# Nanobody design against ferrous iron transport protein A

Target, ferrous iron transport protein A from unclassified Deltaproteobacteria: MMKYTPLPTPTVTSNEPIELSSLSVGDAAVITSVIQDSTMRRLQALGFVPGTAIRVIRRAPLGDPTEYELRGTRISLRKNEARRIRIQLSA

Starting nanobody, numbered sequentially rather than by an antibody scheme: QVQLVESGGGLVRTGGSLRLSCAASGSISSRNFMKWYRQAPGLQREWIATIISKDKAFYASSVEGRFTGSRENEETVYLYLNNLEPEDTAVYYCEVLVFKELKYYWGQGTQVTVSS

A model of the two together, with the target as the first chain:
């Protein structure tokens, strides 16, 4: 009797949060957390809060800052600001 | 088409408690993001909480420790408001992001008034 043994299936990607700065130009994600300190409080008022969709529009020619779109408004963040923001790719 | 209805607001004294609810109708996924905002007279709307699941929620620092959100099911979230102060007086709004549509839906709001 011949037995068939399939190859192992790779682990499916998890919904674990990743840094906003890792999102590619043209991609969208949902913010899952923001480090809340005095530097980031202004961004909370602009809508950088968990549960908000965000899209990468473009990166500056030198690679920083990056322009994002959030609630129809475009805003640029430097990499150190973006690293305070975690996102979830839509599954 | 998603519709949201908030309820549970009212008049309470300082130190009191209320439970707000937000009920969604229409087709929303189990992975939607339901949020609470509030707006006091003359001020901008302020994010206060995002409710993801039965036991996962995030809070603005202004309300952390006093407000607790919970999710009963795909269509209903609650916000428990404790140790209320006059500065908590506002209209409280529920919002949901339906990510597949990239669209936000809002309720009409429910008034919370905290008296001295």
């Amino acid at each position: 009797m011949m037995k068939y043994t399939p190859l192992p299936t790779p682990t499916v990607t998890s919904n674990e949060p990743i840094e906003l700065s890792s999102l590619s130009v043209g991609d969208a994600a949902v913010i899952t957390s923001v480090i809340q300190d005095s530097t980031m409080r202004r961004l909370q008022a602009l809508g950088f809060v968990p549960g908000t969709a965000i899209r990468v529009i473009r990166r500056a020619p030198l690679g920083d800052p990056t322009e994002y779109e959030l609630r129809g408004t475009r805003i640029s963040l430097r990499k150190n600001e973006a690293r305070r923001i975690r996102i979830q790719l839509s599954a | 088409q998603v519709q949201l209805v908030e309820s549970g607001g009212g008049l309470v004294r300082t130190g009191g408690s209320l439970r707000l609810s937000c009920a969604a109708s229409g087709s929303i996924s189990s992975r939607n993001f339901m949020k609470w905002y509030r707006q006091a007279p003359g001020l901008q709307r302020e994010w206060i909480a995002t409710i993801i699941s039965k036991d996962k929620a995030f809070y603005a620092s202004s309300v952390e420790g006093r407000f607790t959100g919970s999710r009963e099911n795909e269509e209903t979230v609650y916000l428990y408001l404790n140790n209320l102060e006059p500065e908590d007086t506002a209209v409280y709004y529920c919002e949901v992001l339906v990510f597949k549509e990239l669209k936000y839906y809002w309720g009409q709001g429910t008034q919370v008034t905290v008296s001295s």

All structures and binding outcomes here are computational predictions, not measurements.

## Trial 1: F33Y, K35H, F99L

For binding to the target, F33Y, K35H and F99L together are predicted to be very harmful. In the starting binder, Phe33 rests on target Val30 and Gly51, and Phe99 covers target Ala28, Ala29 and Val30. Binder Lys35 hydrogen-bonds to the target's Thr52 and Gly51 backbone, despite lying near the like charge of target Arg71.

The variant has no reliable bound structure. Histidine may fall short of lysine's partners, tyrosine adds a hydroxyl at a nonpolar contact, and leucine covers less surface, but these effects cannot be separated. The starting design remains the running best.

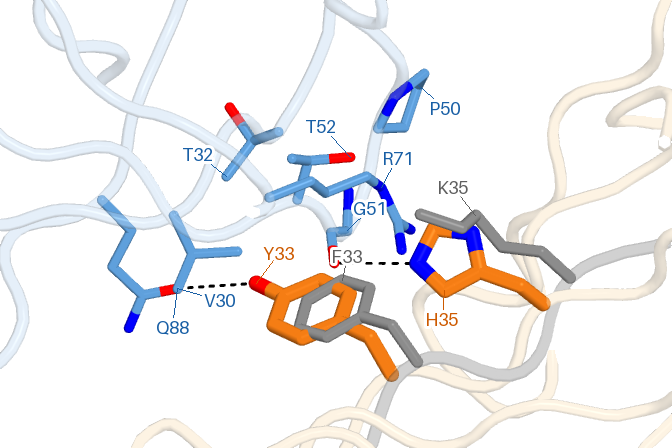
K35H and F33Y near target Val30, Gly51, Thr52 and Arg71, with old side chains gray, new ones orange and target residues blue. In every panel, a dashed line is a polar contact in that particular model; the discussion ignores those that don't recur across predictions.

## Trial 2: Y59Q, L102I

Judged against the running best, Y59Q with L102I confers improved predicted binding. In CDR2, Tyr59 has no consistent partner, whereas Gln59 makes a backbone hydrogen bond with target Gln36. In CDR3, Ile102 only grazes target Ala53 and Arg55, just as leucine does.

The new bond is a plausible source of the gain, perhaps through a change in how CDR2 sits, though neither mutation is tested alone. Both are carried forward.

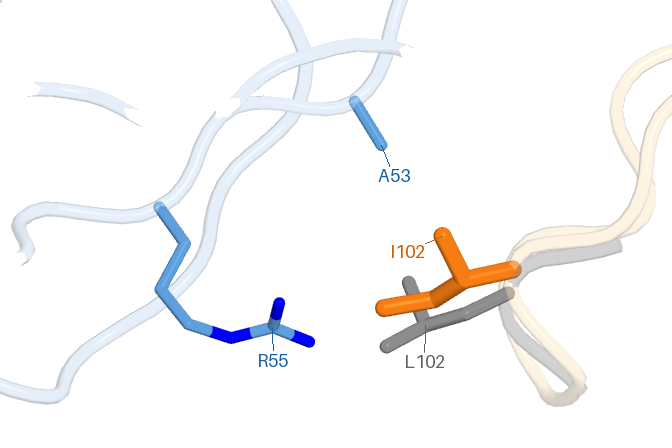
L102I beside target Ala53 and Arg55.

## Trial 3: F33W, F58L, Y104D

What F33W, F58L and Y104D do together is sharply reduce predicted binding. In the running best, Phe33 contacts target Val30, Gly51 and Ala91, and Phe58 lies against target Thr32, Ser33 and Pro50. Binder Tyr104 hydrogen-bonds to the backbone of target Ala53 and leans on target Arg71.

The variant cannot be placed on the target with any certainty. Tryptophan may crowd its site, while leucine and aspartate give up aromatic packing surface. None of the mutations is kept.

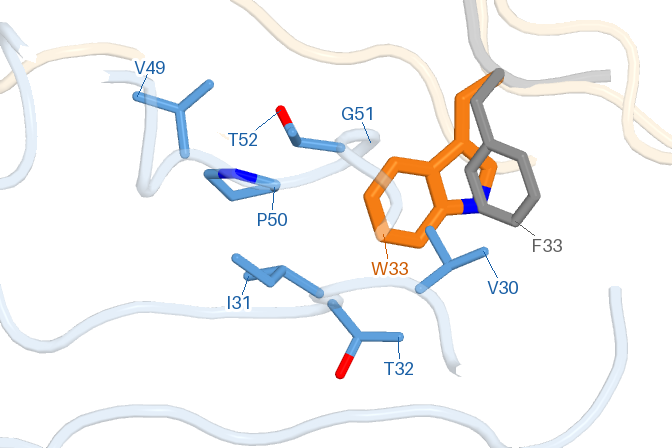
F33W overlaid on the earlier design's pose, near target Val30, Thr32, Pro50 and Gly51.

## Trial 4: L97Y

For target binding, L97Y is predicted to be severely harmful. Leu97 in CDR3 nestles against target Val30, Thr52 and Ala53, small strand residues whose methyl groups suit an aliphatic partner.

With tyrosine, no convincing complex emerges. Its long, rigid ring and polar tip probably fit this patch poorly. The binder keeps Leu97.

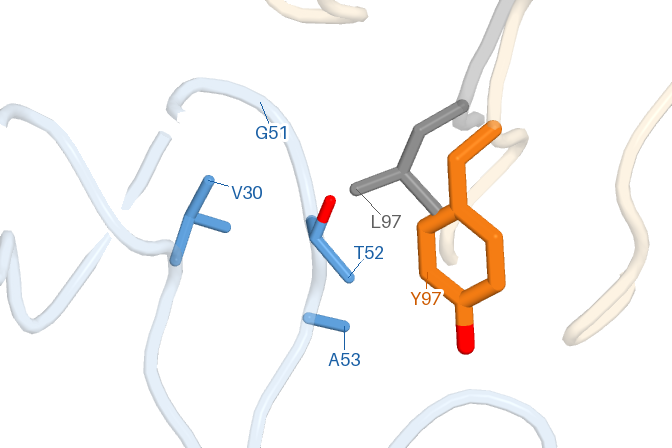
L97Y overlaid on the earlier design's pose, with target Val30, Gly51, Thr52 and Ala53.

## Trial 5: Y104N

Compared with the running best, Y104N confers greatly diminished predicted binding. Binder Tyr104 combines a hydrogen bond to the target's Ala53 backbone with packing against target Arg71, and replacing it leaves no dependable binding mode.

Asparagine can also form hydrogen bonds, but it likely lacks the reach and the broad flat face to do both jobs. Tyr104 stays in the binder.

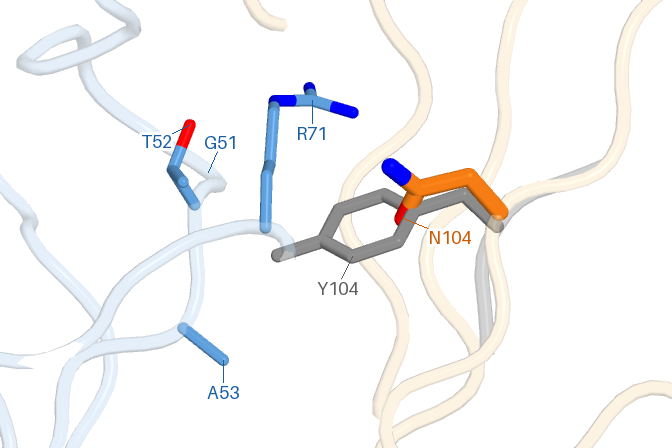
Y104N superimposed on the earlier design's pose, near target Thr52, Ala53 and Arg71.

## Trial 6: F58Q

What F58Q does, basically, is boost predicted binding. Binder Phe58 offers only packing, against target Thr32, Ser33 and Pro50. Gln58 gives up the Thr32 contact, retains the others and adds a hydrogen bond to the backbone of target Val34. Elsewhere, binder Trp47 and Ser61 settle against target Gln36, and binder Ile102 against target Ala53.

A flexible amide seems to suit this strand because it can satisfy a backbone group that a phenyl ring cannot. F58Q joins the running best.

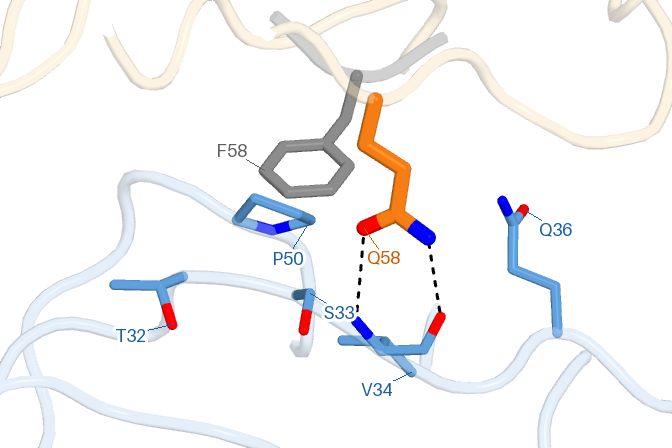
F58Q among target Thr32, Ser33, Val34, Gln36 and Pro50.

## Trial 7: K35I, Q58Y, F99E

For binding to the target, the combination of K35I, Q58Y and F99E is computed to be highly detrimental. In the running best, Lys35 and Gln58 hydrogen-bond to the target backbone at Gly51 and Val34, respectively, while Phe99 spreads over target Ala29, Val30, Ala53 and Ser90.

The variant's position on the target is unresolved. Isoleucine has no side-chain donor, tyrosine changes the hydrogen-bonding geometry, and glutamate brings charge to a mostly nonpolar patch. Any of these could contribute, and all are dropped.

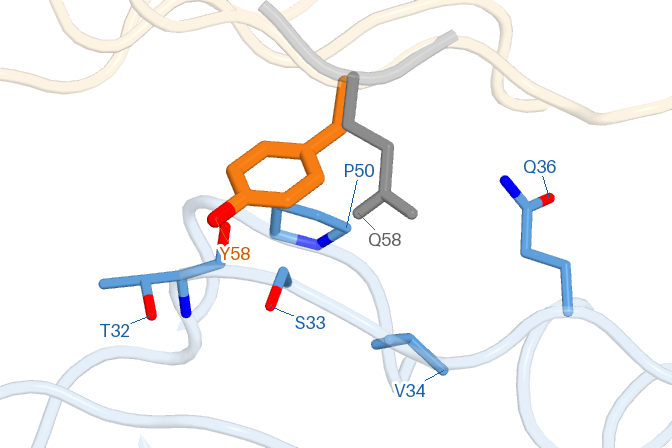
Q58Y overlaid on the earlier design's pose, with target Ser33, Val34 and Pro50.

## Trial 8: L97F

Judged against the running best, L97F confers much weaker predicted binding. Binder Leu97 touches target Val30 and Ala53, while the phenylalanine variant finds no credible placement.

Phenylalanine lacks the hydroxyl of the tyrosine in trial 4, so polarity alone cannot explain both losses. The bulk or flat shape of the ring is the likelier shared problem. Leucine is retained.

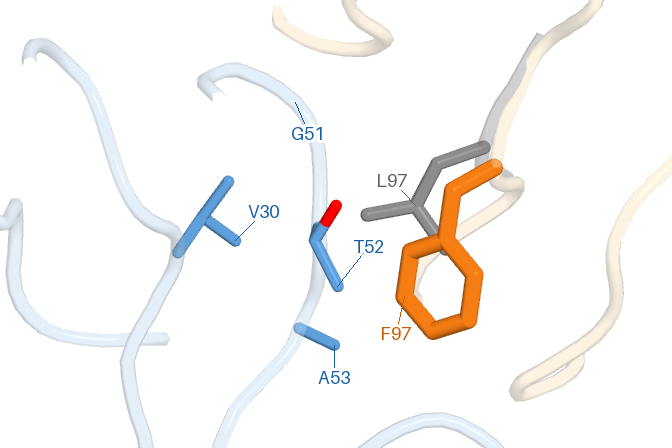
L97F superimposed on the earlier design's pose, beside target Val30, Thr52 and Ala53.

## Trial 9: L97Q, F99E, Y104H

The joint effect of L97Q, F99E and Y104H is to cut predicted binding steeply. In the running best, Leu97 and Phe99 share the target surface around Val30 and Ala53, and Tyr104 spans target Ala53 and Arg71.

No trustworthy complex is obtained. Making this face of CDR3 more polar probably raises the cost of removing water from it, although each mutation's share is unknown. The running best is unchanged.

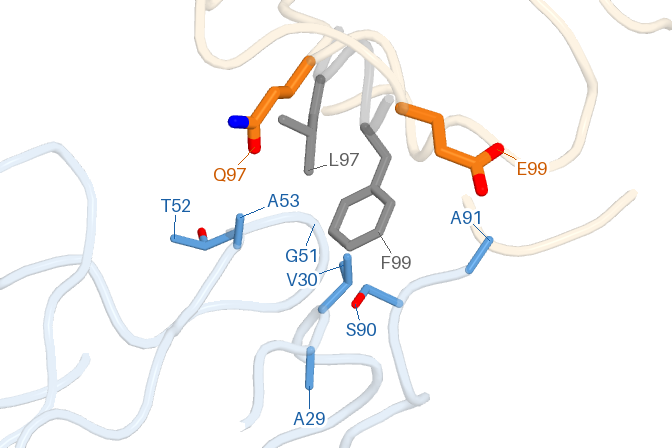
F99E and L97Q overlaid on the earlier design's pose, near target Ala29, Val30, Ala53 and Ser90.

## Trial 10: I52T, L97R

For target binding, I52T with L97R is predicted to be very damaging. Binder Ile52 only brushes target Thr32, whereas binder Leu97 sits on target Val30 and Ala53.

The variant has no well-defined bound arrangement. Arginine would put a long, charged side chain on nonpolar surface not far from target Arg71. That fits the earlier sensitivity of binder position 97, but a contribution from I52T cannot be excluded. Neither is kept.

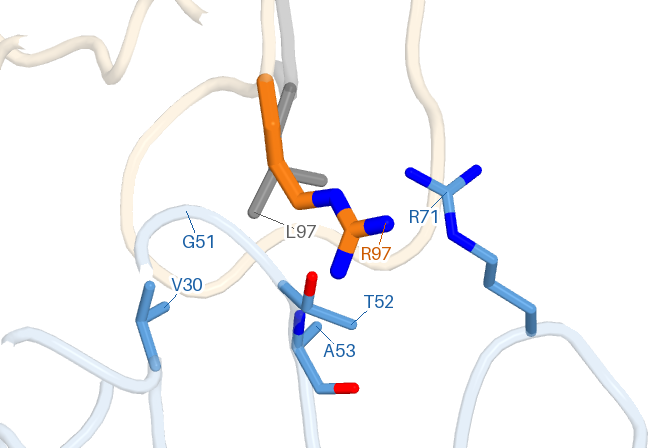
L97R laid onto the earlier design's pose, with target Val30, Ala53 and Arg71.

## Trial 11: Q58Y

Relative to the running best, Q58Y confers greatly diminished modelled binding. Binder Tyr58 still touches target Pro50, but loses glutamine's contact with target Ser33 and its hydrogen bond to the target's Val34 backbone. Packing also disappears between binder Ser61 and target Gln36, and between binder Ile102 and target Ala53.

Together with trial 6, this suggests that the site prefers a slender amide to an aromatic ring, even one bearing a hydroxyl. The binder keeps Gln58.

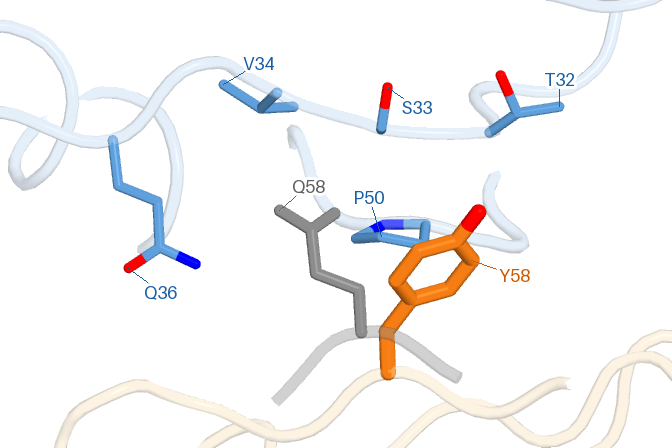
Q58Y beside target Thr32, Ser33, Val34, Gln36 and Pro50.

## Trial 12: I52F

What I52F does is strongly reduce predicted binding. Where binder Ile52 scarcely reaches target Thr32, Phe52 presses on both Thr32 and Pro50 of the target. However, the nanobody shifts. Its framework Tyr37 loses a hydrogen bond to target Arg71, and its Trp47 loses contact with target Gln44.

The ring may act as a wedge, gaining local contact at the expense of the wider interface. The mutation is dropped.

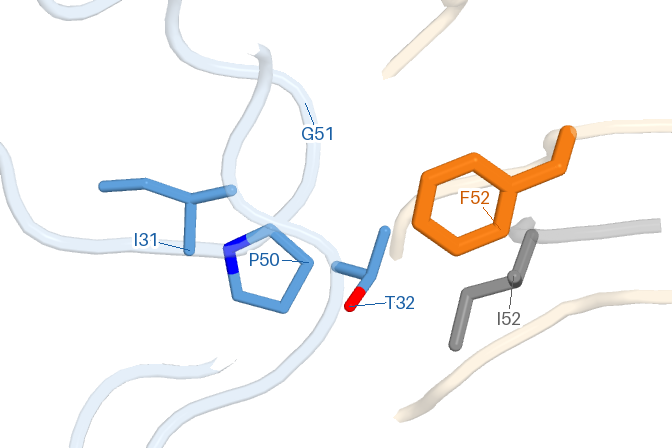
I52F near target Ile31, Thr32, Pro50 and Gly51.

## Trial 13: I52V, K56E, V98I

For binding to the target, I52V, K56E and V98I together are predicted to be beneficial. Although smaller than isoleucine, binder Val52 makes fuller contact with target Thr32. Binder Gln58 moves its hydrogen bond from the target's Val34 backbone to that of Thr32. Binder Leu97 gains packing on target Thr52, while binder Ile102 loses its packing on target Ala53.

Valine may let CDR2 sit more snugly, but it cannot be credited alone. Binder positions 56 and 98 have no persistent target contact before or after, so contacts do not explain any part they play. All three mutations are carried forward.

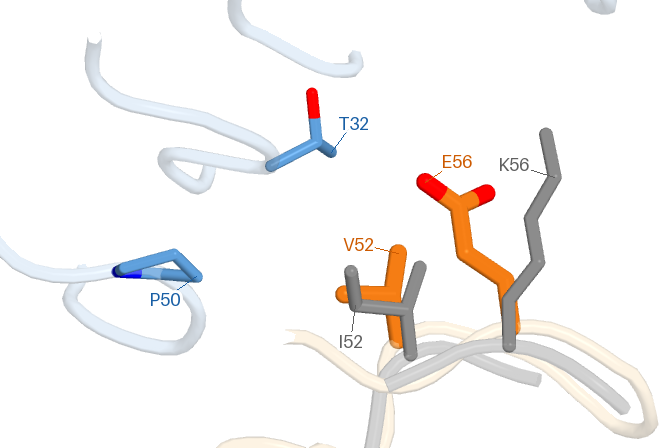
I52V and K56E with target Thr32 and Pro50.

## Trial 14: E95M, F99I

Judged against the running best, E95M with F99I confers far poorer predicted binding. Binder Glu95 forms a salt bridge with target Arg71, and binder Phe99 covers target Ala28, Ala29, Val30, Ala53 and Ser90.

The variant cannot be reliably positioned. Neutral methionine cannot form the salt bridge, and isoleucine probably covers less of the patch than the ring does. Either could account for the loss, and neither is kept.

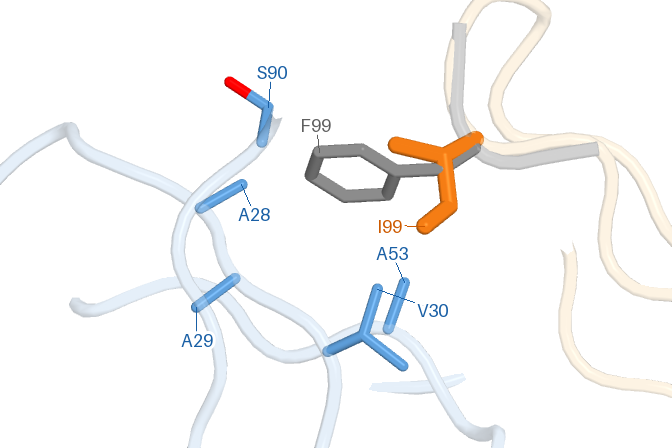
F99I overlaid on the earlier design's pose, with target Ala28, Ala29, Val30, Ala53 and Ser90.

## Trial 15: F99W, Y104K

In short, F99W and Y104K together greatly reduce predicted binding. In the running best, Phe99 fits the patch around target Val30, and Tyr104 lies against target Arg71 while bonding to the target's Ala53 backbone.

No clear binding mode results. Lysine may be repelled by the arginine, and tryptophan may be too large for its site, but the trial does not distinguish these explanations. Both mutations are discarded.

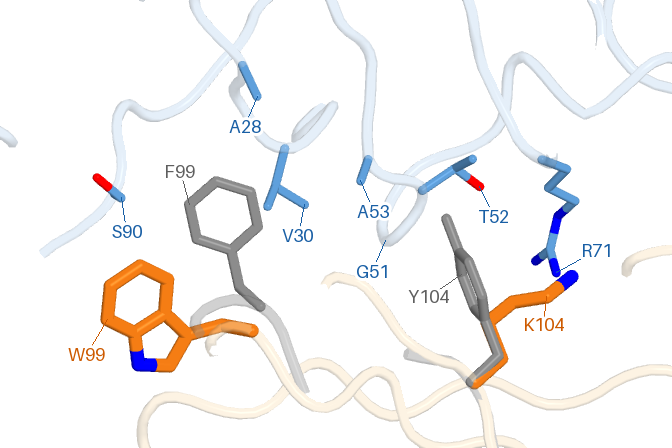
F99W and Y104K superimposed on the earlier design's pose, near target Val30, Ala53, Arg71 and Ser90.

## Trial 16: Q59Y, F99M, Y104M

For target binding, the set Q59Y, F99M and Y104M is predicted to be very harmful. Q59Y reverts the binder residue that makes a backbone hydrogen bond with target Gln36. The methionines replace the rings of binder Phe99, over the target's Val30 patch, and binder Tyr104, against target Arg71.

The variant yields no dependable complex. Methionine is hydrophobic but lacks a flat face and cannot readily reproduce tyrosine's hydrogen bond to target Ala53, which may matter alongside the reversion. The running best stands.

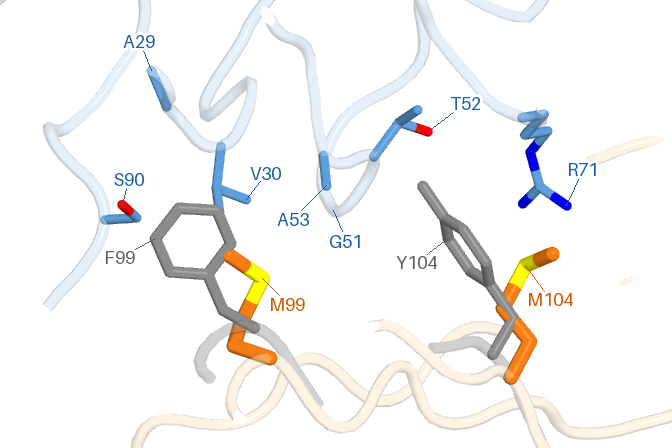
F99M and Y104M near target Ala29, Val30, Ala53, Arg71 and Ser90.

## Final design

The overall best comes from trial 13 and carries I52V, K56E, F58Q, Y59Q, V98I and L102I. Its predicted binding is far better than that of the starting design, and its interface is modelled with confidence.

Final sequence: QVQLVESGGGLVRTGGSLRLSCAASGSISSRNFMKWYRQAPGLQREWIATIVSKDEAQQASSVEGRFTGSRENEETVYLYLNNLEPEDTAVYYCEVLIFKEIKYYWGQGTQVTVSS

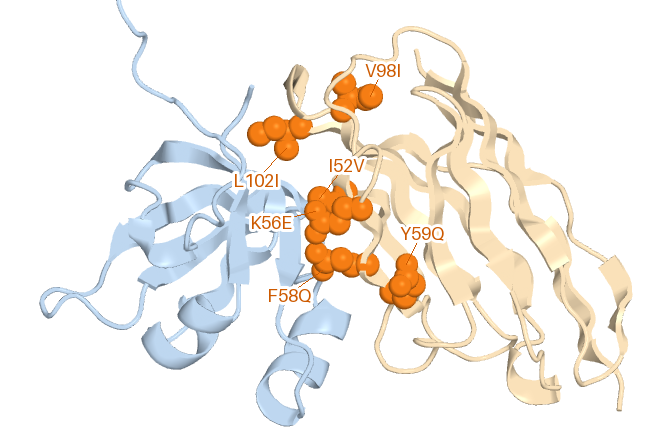
The final complex, with the target pale blue, the binder pale orange and side chains that differ from the start as orange spheres.

## What this target wants from a binder

The predictions favor well-fitted nonpolar cover for the target surface around Val30 and Ala53, supplied by binder Phe33, Leu97 and Phe99. The evidence is most direct at position 97, where tyrosine or phenylalanine alone is very costly. Positions 33 and 99 change only alongside other mutations, so their exact needs are less certain.

Around target Arg71, the favored design offers a salt bridge from Glu95, a hydrogen bond from Tyr37 and an aromatic face from Tyr104. It also hydrogen-bonds to the target backbone: binder Lys35, Thr50, Gln58 and Tyr104 reach target Gly51, Pro50, Thr32 and Ala53, respectively.

Near target Thr32, the predictions favor a compact side chain such as valine at binder position 52 and a flexible amide at 58. Binder Trp47 lies across target Gln36, Gln44, Val49 and Pro50, while binder Gln59 and Ser61 make backbone hydrogen bonds with that same Gln36.

The predictions argue against aromatic rings at binder positions 52, 58 and 97, and against shortening Tyr104 to a small polar residue. More tentatively, they disfavor charge at binder positions 97 and 99 and removal of the Glu95 salt bridge.